Designing a minibinder against an Actinomycetota phosphatase-domain protein

The starting design is an 84-residue minibinder that rests its second and third helices against the target's loops and pairs a short strand with one of the target's strands. The target is a tyrosine specific protein phosphatases domain-containing protein from Actinomycetota, or possibly one domain of it. All structures and effects described here come from computation, and none was measured by experiment.

Target sequence: MGSLIFEDLDFDPSLHSEIVPLLWQGGTHDDDTIYRGQKRLPSFNDPKPFDAVVTLDSFTLPMGWLVKEMRFGFADGPNESEVYEEVELISNWALHQWNAGQKVLIRCQAGLNRSGLVTGLVLLKSGKSADEVITLIRSARGKHALSNDEFREYLLNWKA

Starting binder: GIKSREETLEEALEEIKEEGLDEEEAIEVAEEAFRKAAIEYIKEMSKEGKIPIIAPFGAPMSDDEDPEEIKEEILEAIEEVLSQ

Computed backbone of the complex, before any changes:
């Protein structure tokens, strides 16, 4: 059974996936950007889809009304140490929201690598091992999640 | 520059009063004003390399603010204008 686990991860995820209860990871729609400015936000009375959102793509529109949203765009690639310092602070904010019982979404454009890094840090800081974190994220987002070697190694080598 | 939440609300309230809108129309005007302000804020913070926390009421919010209280304040202000 274990030798074929890789096939269970060969799928295209939906826009948003629940990784563990109340902690979601996802992507964004390519057409919903701050420069096109066309999409109307939900009304005040629409139910909020999440309580808190981390947005790691510089261009996507805000999530919606009544949603607290922290925004920090960075590259899906090599990054300087200062970026990782900010990512650590962002993961602390997300962890705080989640520990408070909030429904949290962590998103980037594809919902695979940048969001995987921050979601991974939240899970590590909650006490899970790096191997468990990577397995959880890939189980929900598919085998291409955390395919960025630098981000995956950052999680594997992370020290409190 | 960047409009404060108070400035954004005041501009919306003036439009609501001038056009004689009903409640639904007034809320739509306010929502659009805050949407525009939020987008401008995000663009400006990106230029400065800052990490904003926002609610889509068109302005930055601090981490200790409550979006529901901000919503209530906005709706109360709209109701006041509509009652004049």
């Amino acid at each position: 059974m274990g030798s074929l686990i890789f096939e269970d991860l060969d799928f295209d995820p939906s826009l948003h996936s629940e990784i563990v209860p109340l902690l979601w990871q996802g992507g964004t729609h390519d057409d919903d950007t701050i420069y096109r400015g066309q999409k109307r936000l939900p009304s005040f009375n629409d139910p909020k889809p999440f309580d808190a959102v981390v947005t790691l793509d510089s261009f996507t529109l805000p999530m919606g009304w009544l949603v607290k949203e922290m925004r920090f765009g960075f590259a899906d690639g090599p990054n300087e140490s200062e970026v990782y310092e900010e990512v650590e602070l962002i993961s602390n904010w997300a962890l705080h929201q989640w520990n408070a019982g909030q429904k949290v979404l962590i998103r980037c454009q594809a919902g695979l690598n940048r969001s995987g890094l921050v979601t991974g840090l939240v899970l590590l800081k909650s006490g899970k091992s790096a191997d468990e974190v990577i397995t959880l994220i890939r189980s929900a987002r598919g085998k291409h999640a955390l395919s960025n070697d630098e981000f995956r190694e950052y999680l594997l080598n992370w020290k409190a | 520059g960047i409009k404060s939440r108070e400035e954004t609300l005041e501009e919306a309230l003036e439009e609501i009063k001038e056009e004689g809108l009903d409640e639904e129309e007034a809320i739509e005007v306010a929502e659009e004003a805050f949407r525009k302000a939020a987008i401008e804020y995000i663009k400006e913070m990106s230029k400065e390399g800052k990490i904003p926390i926002i609610a889509p009421f068109g302005a930055p919010m601090s981490d200790d603010e409550d979006p529901e209280e901000i919503k209530e304040e906005i709706l109360e202000a709209i109701e006041e204008v509509l009652s004049q």

On the binder's second helix, E31 hydrogen-bonds to the backbone of target F44, while I39, I42 and K43 gather around target I34. Binder P52 and I54 make backbone hydrogen bonds with target R71 and E69. In the following loop, binder P56 and F57 lie against target W65, and the third helix covers target F44 and L66. Each round makes one or more swaps in the binder and compares the result with the incumbent, the best design so far.

1. Problem: What do E31L, I42L, F57L and M61W do to the starting design? Solution: Together they are predicted to diminish binding. Binder L31 keeps its neighbours, but its nonpolar side chain cannot hydrogen-bond to the backbone of target F44. Binder L57 loses target F44 and W61 loses target K68, while L42 keeps the isoleucine's partners. Any of these losses could contribute, and the swaps are dropped.

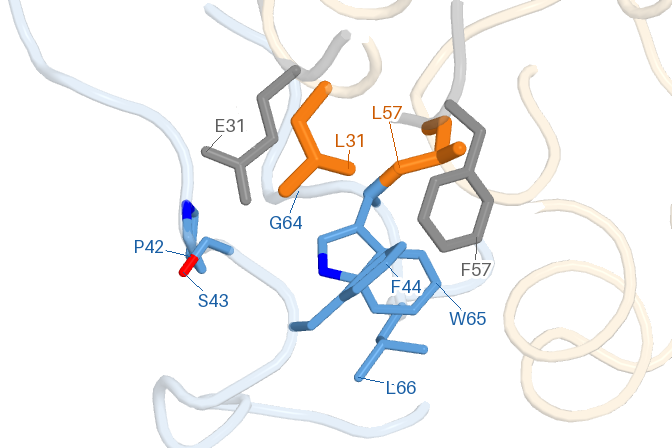
Binder swaps E31L and F57L near target S43, F44 and W65, with old side chains gray, new ones orange and target residues blue. Here and below, any dashes link polar atoms that lie close in one sampled model; the text follows the consensus of the predictions, so the two can differ.

2. Problem: How does the incumbent fare with E28F, I51Y, F57D and L75K? Solution: This set is predicted to be damaging and is not kept. Binder I51 touches target M70, F72, E86 and I90, whereas tyrosine retains only target F72. Binder D57 loses target F44 and only grazes target W65, an aromatic surface probably ill suited to a small acid. Binder K75 still meets target F44, and new contacts from binder F28 and E31 to target R40 apparently fail to compensate.

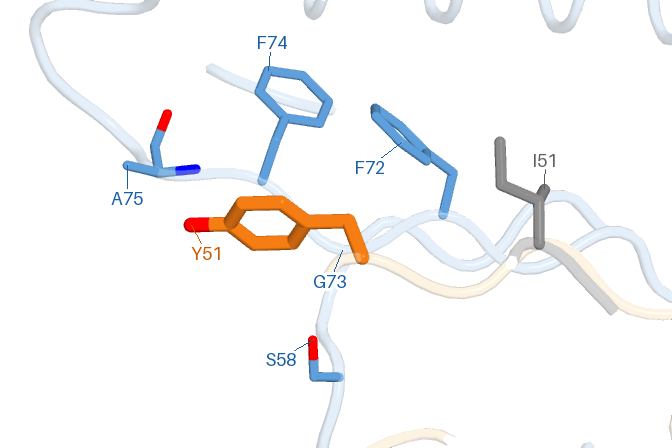
Binder swap I51Y near target S58, F72 and F74, with the old binder overlaid on the new pose.

3. Problem: What follows from K43S alone? Solution: The swap is predicted to be tolerated, without gain, so the incumbent stays. The binder's lysine lies against target I34 and Y35, which the shorter serine hardly reaches. That packing seems to contribute little.

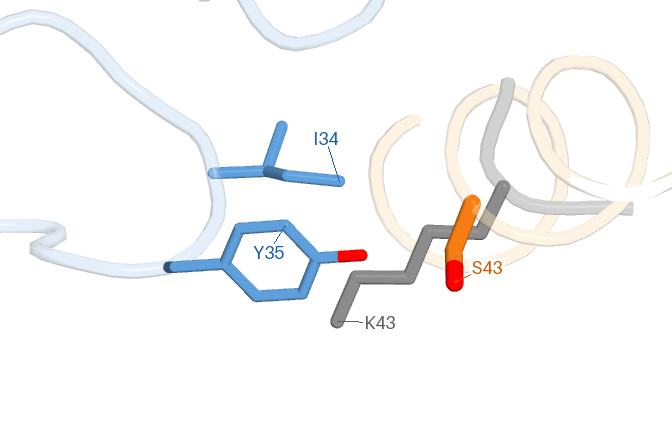
Binder swap K43S beside target I34 and Y35.

4. Problem: How does I27L affect the design? Solution: It is predicted to leave binding about the same and is not adopted. Binder I27 only brushes target F44, and leucine settles against it more fully. Elsewhere, binder I54 loses its contact with target R71, so the changes may offset each other or simply be minor.

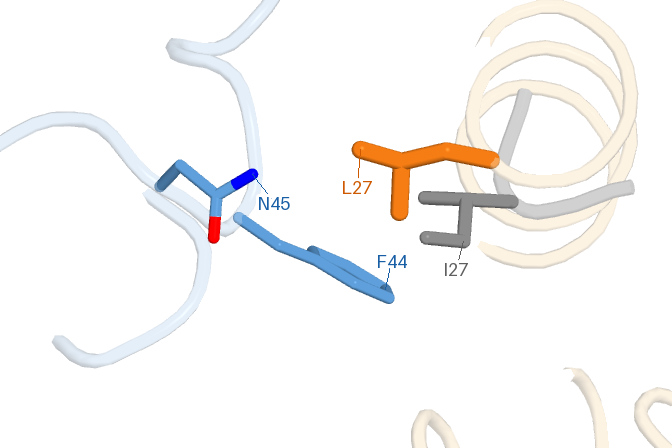
Binder swap I27L beside target F44 and N45.

5. Problem: What does I39M bring? Solution: Methionine is predicted to be tolerated, with no advantage, and the binder keeps I39. The longer side chain preserves contact with target I34 and L61 and also reaches target P62. This nonpolar patch appears to accept either residue.

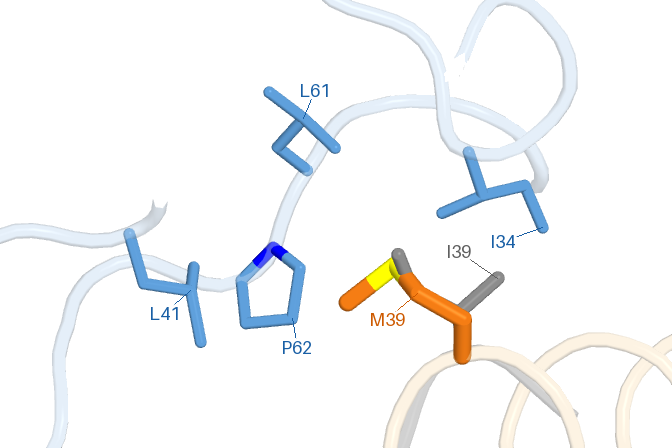
Binder swap I39M among target I34, L41, L61 and P62.

6. Problem: What happens when R35L, F57W, M61I and D63A come together? Solution: The combination is predicted to diminish binding, leaving the incumbent in place. Binder L35 still touches target L41, but W57 gives up target F44 while keeping target W65. Binder I61 no longer meets target K68, and A63 cannot make the aspartate's hydrogen bond to target W93. The binder's loop seems to hold less well, although no single swap can be blamed.

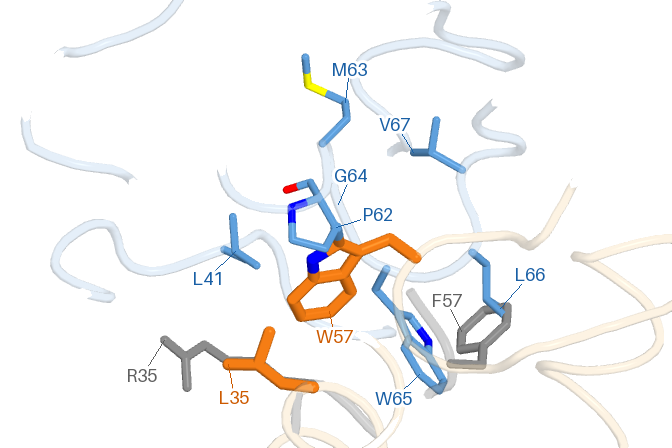
Binder swaps F57W and R35L near target L41, P62 and W65, with the old binder overlaid on the new pose.

7. Problem: What is the effect of P56I? Solution: It is predicted to be severely damaging and is discarded. Binder P56 fits against target G64 and W65, and with isoleucine there the binder cannot be placed reliably on the target. Proline's compact ring restricts the backbone, so it plausibly shapes the loop while fitting where a larger side chain cannot.

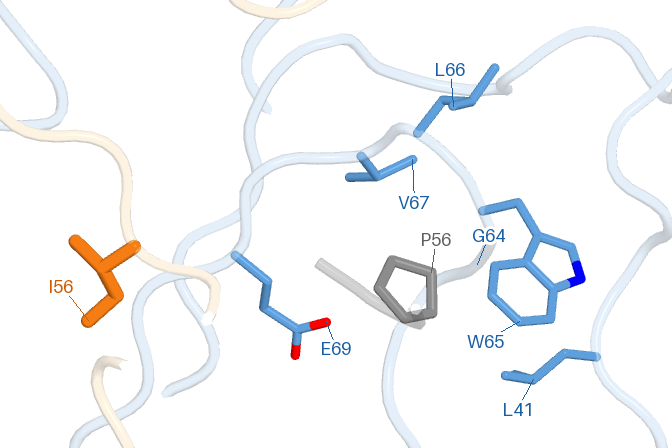
Binder swap P56I near target G64, W65 and V67, with the variant overlaid on the earlier pose.

8. Problem: How do I27T, E32R, P56L and E68R perform as a group? Solution: They are predicted to diminish binding greatly, and none is carried forward. No dependable arrangement of the complex emerges. In the incumbent, binder I27, E32 and E68 have little or no target contact. Losing the proline beside target W65 is therefore the natural suspect, in line with round 7, though this round does not isolate it.

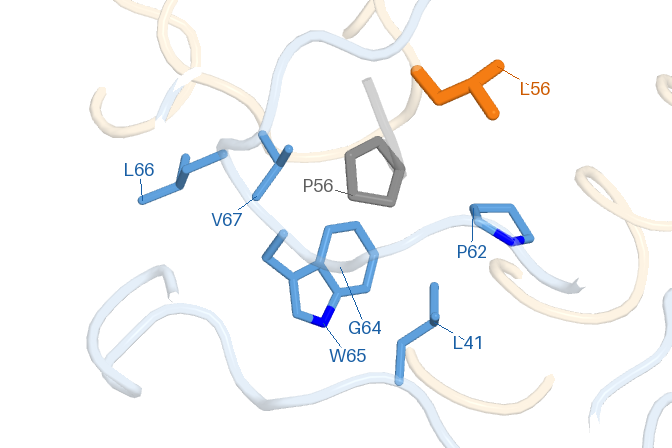
Binder swap P56L near target P62, G64 and W65, with the variant overlaid on the earlier pose.

9. Problem: What comes of shortening an acidic side chain with E31D? Solution: The change is predicted to be neutral, so the binder retains E31. Aspartate preserves the hydrogen bond to the backbone of target F44 and trades packing against target W65 for a hydrogen bond to it. A carboxylate of either length seems to serve here.

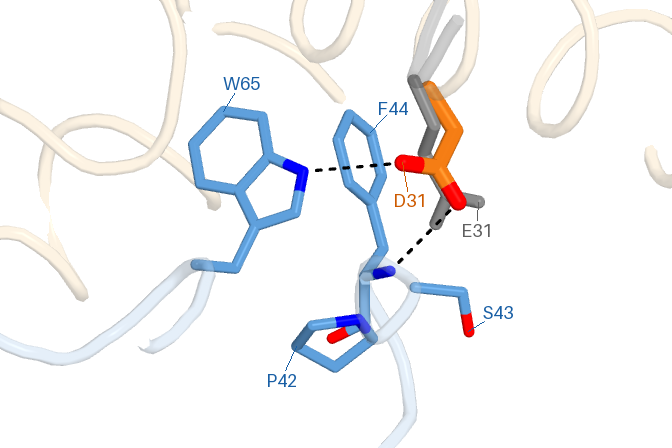
Binder swap E31D beside target S43, F44 and W65.

10. Problem: How does the design respond to I42D? Solution: This swap is predicted to be highly damaging and is rejected. Binder I42 nestles among target I34, P62 and R71. Aspartate forms a salt bridge with that arginine but loses target P62, and binder K43 parts from target Y35. The charge pair probably cannot repay the lost packing and the cost of stripping water from an acid in a largely nonpolar site.

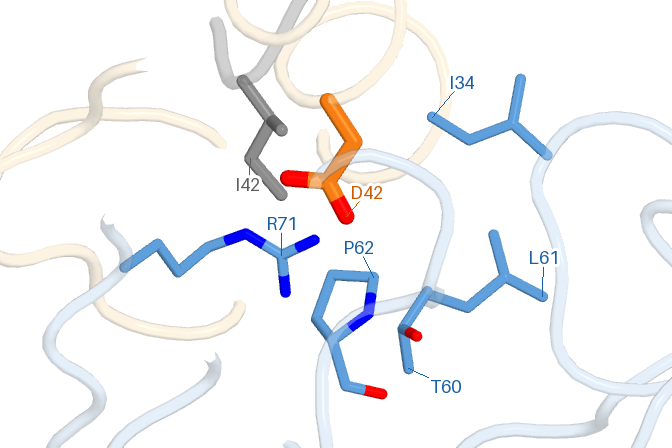
Binder swap I42D among target I34, P62 and R71.

11. Problem: What do E31K, E32H, P67I and E68F do together? Solution: They are predicted to diminish binding sharply, and the incumbent stands. The variant has no trustworthy placement, so only the old contacts offer clues. Lysine cannot accept the hydrogen bond that binder E31 takes from the backbone of target F44, and replacing binder P67 may disturb the fit at target L66. The separate effects are unknown.

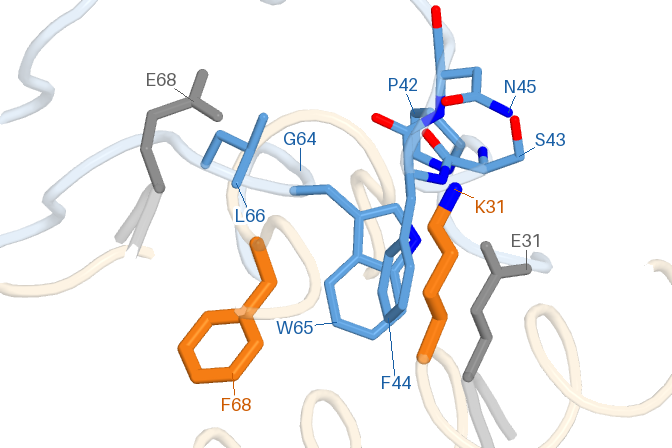
Binder swaps E31K and E68F near target F44, W65 and L66, with the variant overlaid on the earlier pose.

12. Problem: Where do E31Q, I39W, I42T and A55V lead? Solution: The set is predicted to be very damaging and is left behind. How this variant would sit is uncertain. Binder I39 and I42 both cover target I34 in the incumbent, so bulky tryptophan and smaller, polar threonine may spoil that fit. Removing the charge near target F44 or enlarging binder A55 beside target V67 could also matter.

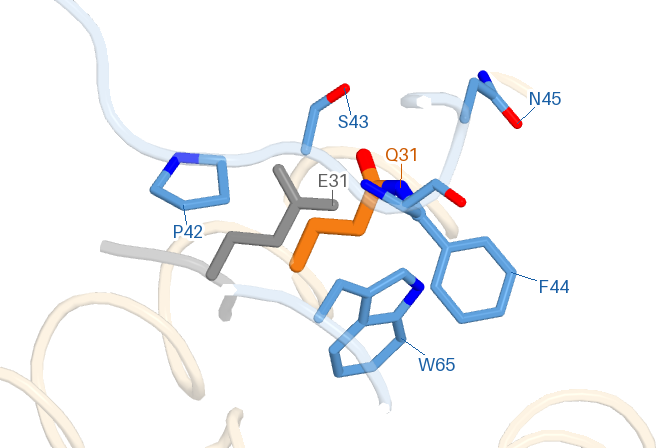
Binder swap E31Q near target S43, F44 and W65.

13. Problem: What is the result of E28W, P67F, K71I and I74W? Solution: These swaps are predicted to diminish binding by a wide margin and are dropped. In the incumbent, binder P67, K71 and I74 together cover target F44 and L66, while binder E28 has no stable partner. The variant finds no convincing position. Large aromatic rings may crowd the third helix's contact face, but there are no new contacts to confirm this.

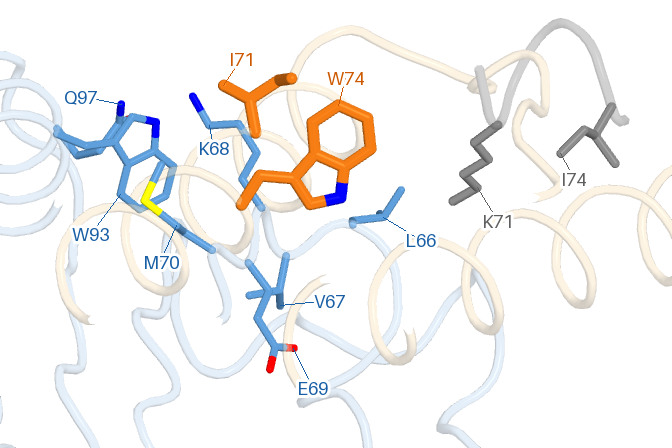
Binder swaps I74W and K71I with target L66, K68 and W93, with the variant overlaid on the earlier pose.

14. Problem: What does S46N do on its own? Solution: It is predicted to boost binding, and this variant becomes the incumbent. Binder S46 has no lasting contact with the target, whereas asparagine hydrogen-bonds to the backbone of target S58. The longer amide side chain likely bridges a gap that serine cannot, adding an anchor on the second helix.

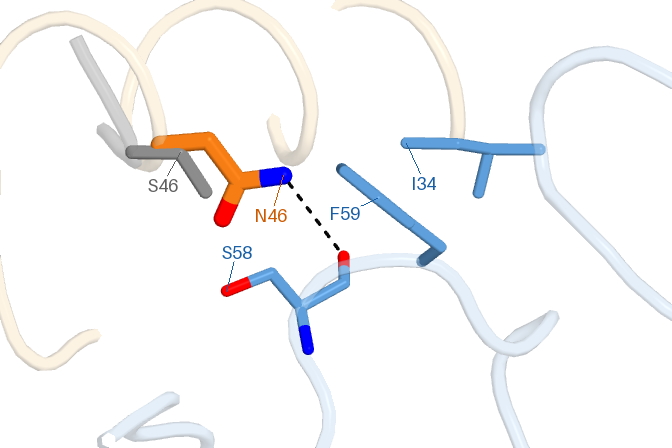
Binder swap S46N near target I34, S58 and F59.

15. Problem: With binder N46 in place, how does I27E fare? Solution: It is predicted to be tolerated but brings no gain, so the binder keeps I27. In this incumbent the isoleucine rests on target F44, while glutamate only skims target F44 and N45. Binder A30 picks up contact with target F44, which may compensate. Together with I27L, this suggests a permissive position at the rim.

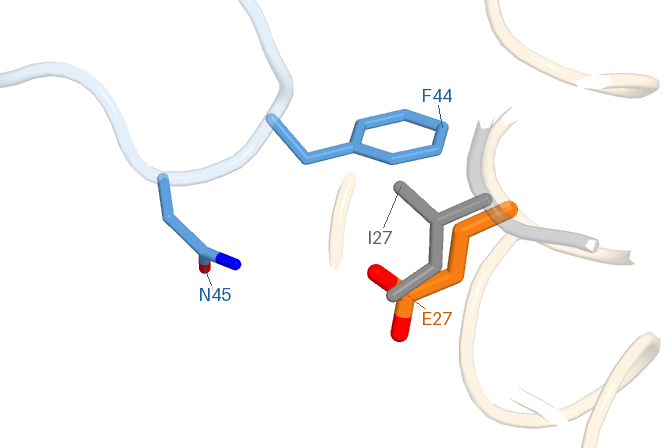
Binder swap I27E beside target F44 and N45.

16. Problem: What happens with I51P, P52F, K71L and E72K? Solution: The group is predicted to be advantageous and joins S46N in the incumbent. Binder P51 keeps target F72, E86 and I90 but loses target M70, and binder F52 preserves the backbone pairing with target R71. Binder L71 gives up the lysine's hydrogen bond yet still covers target F44 and L66, a nonpolar surface that should suit leucine. Binder K72 has no steady partner. Elsewhere, binder R35 gains hydrogen bonds to target S43 and the backbone of target P42, while binder E31 and I39 lose target W65 and L61, respectively. The benefit cannot be assigned to any one swap.

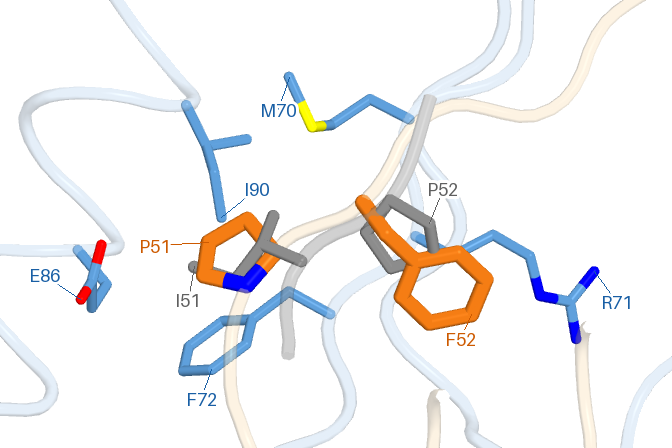
Binder swaps I51P and P52F near target R71, F72, E86 and I90.

The best design overall carries S46N, I51P, P52F, K71L and E72K, and it is predicted to bind far better than the starting design.

Final binder: GIKSREETLEEALEEIKEEGLDEEEAIEVAEEAFRKAAIEYIKEMNKEGKPFIIAPFGAPMSDDEDPEEILKEILEAIEEVLSQ

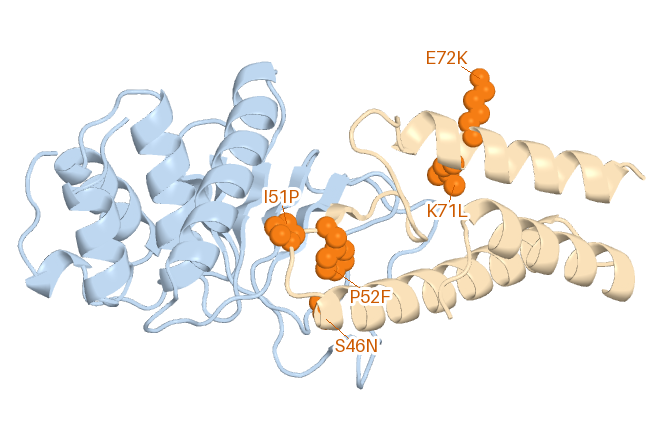
The whole final complex, with the target pale blue, the binder pale orange and side chains that differ from the start as orange spheres.

The predictions favor a binder that covers the target's nonpolar loop residues and secures itself with hydrogen bonds to the target's backbone. Binder F34, P56 and F57 meet target W65, while binder P67, L71, I74 and L75 cover target F44 and L66. Single swaps give the clearest guidance, supporting proline at binder position 56, a nonpolar residue such as isoleucine at 42, and asparagine at 46 to reach target S58. Either acid suits binder position 31, and isoleucine or methionine suits 39. Binder positions 52 and 54 pair with the target's strand through their backbones, while binder positions 27 and 43 appear forgiving.

The predictions argue against replacing binder P56 with a larger aliphatic residue or putting aspartate at 42, even for a salt bridge. More tentatively, since the evidence comes from grouped swaps, they favor keeping an acid at binder position 31, retaining binder F57, M61 and D63, and avoiding large aromatic rings on the third helix's contact face.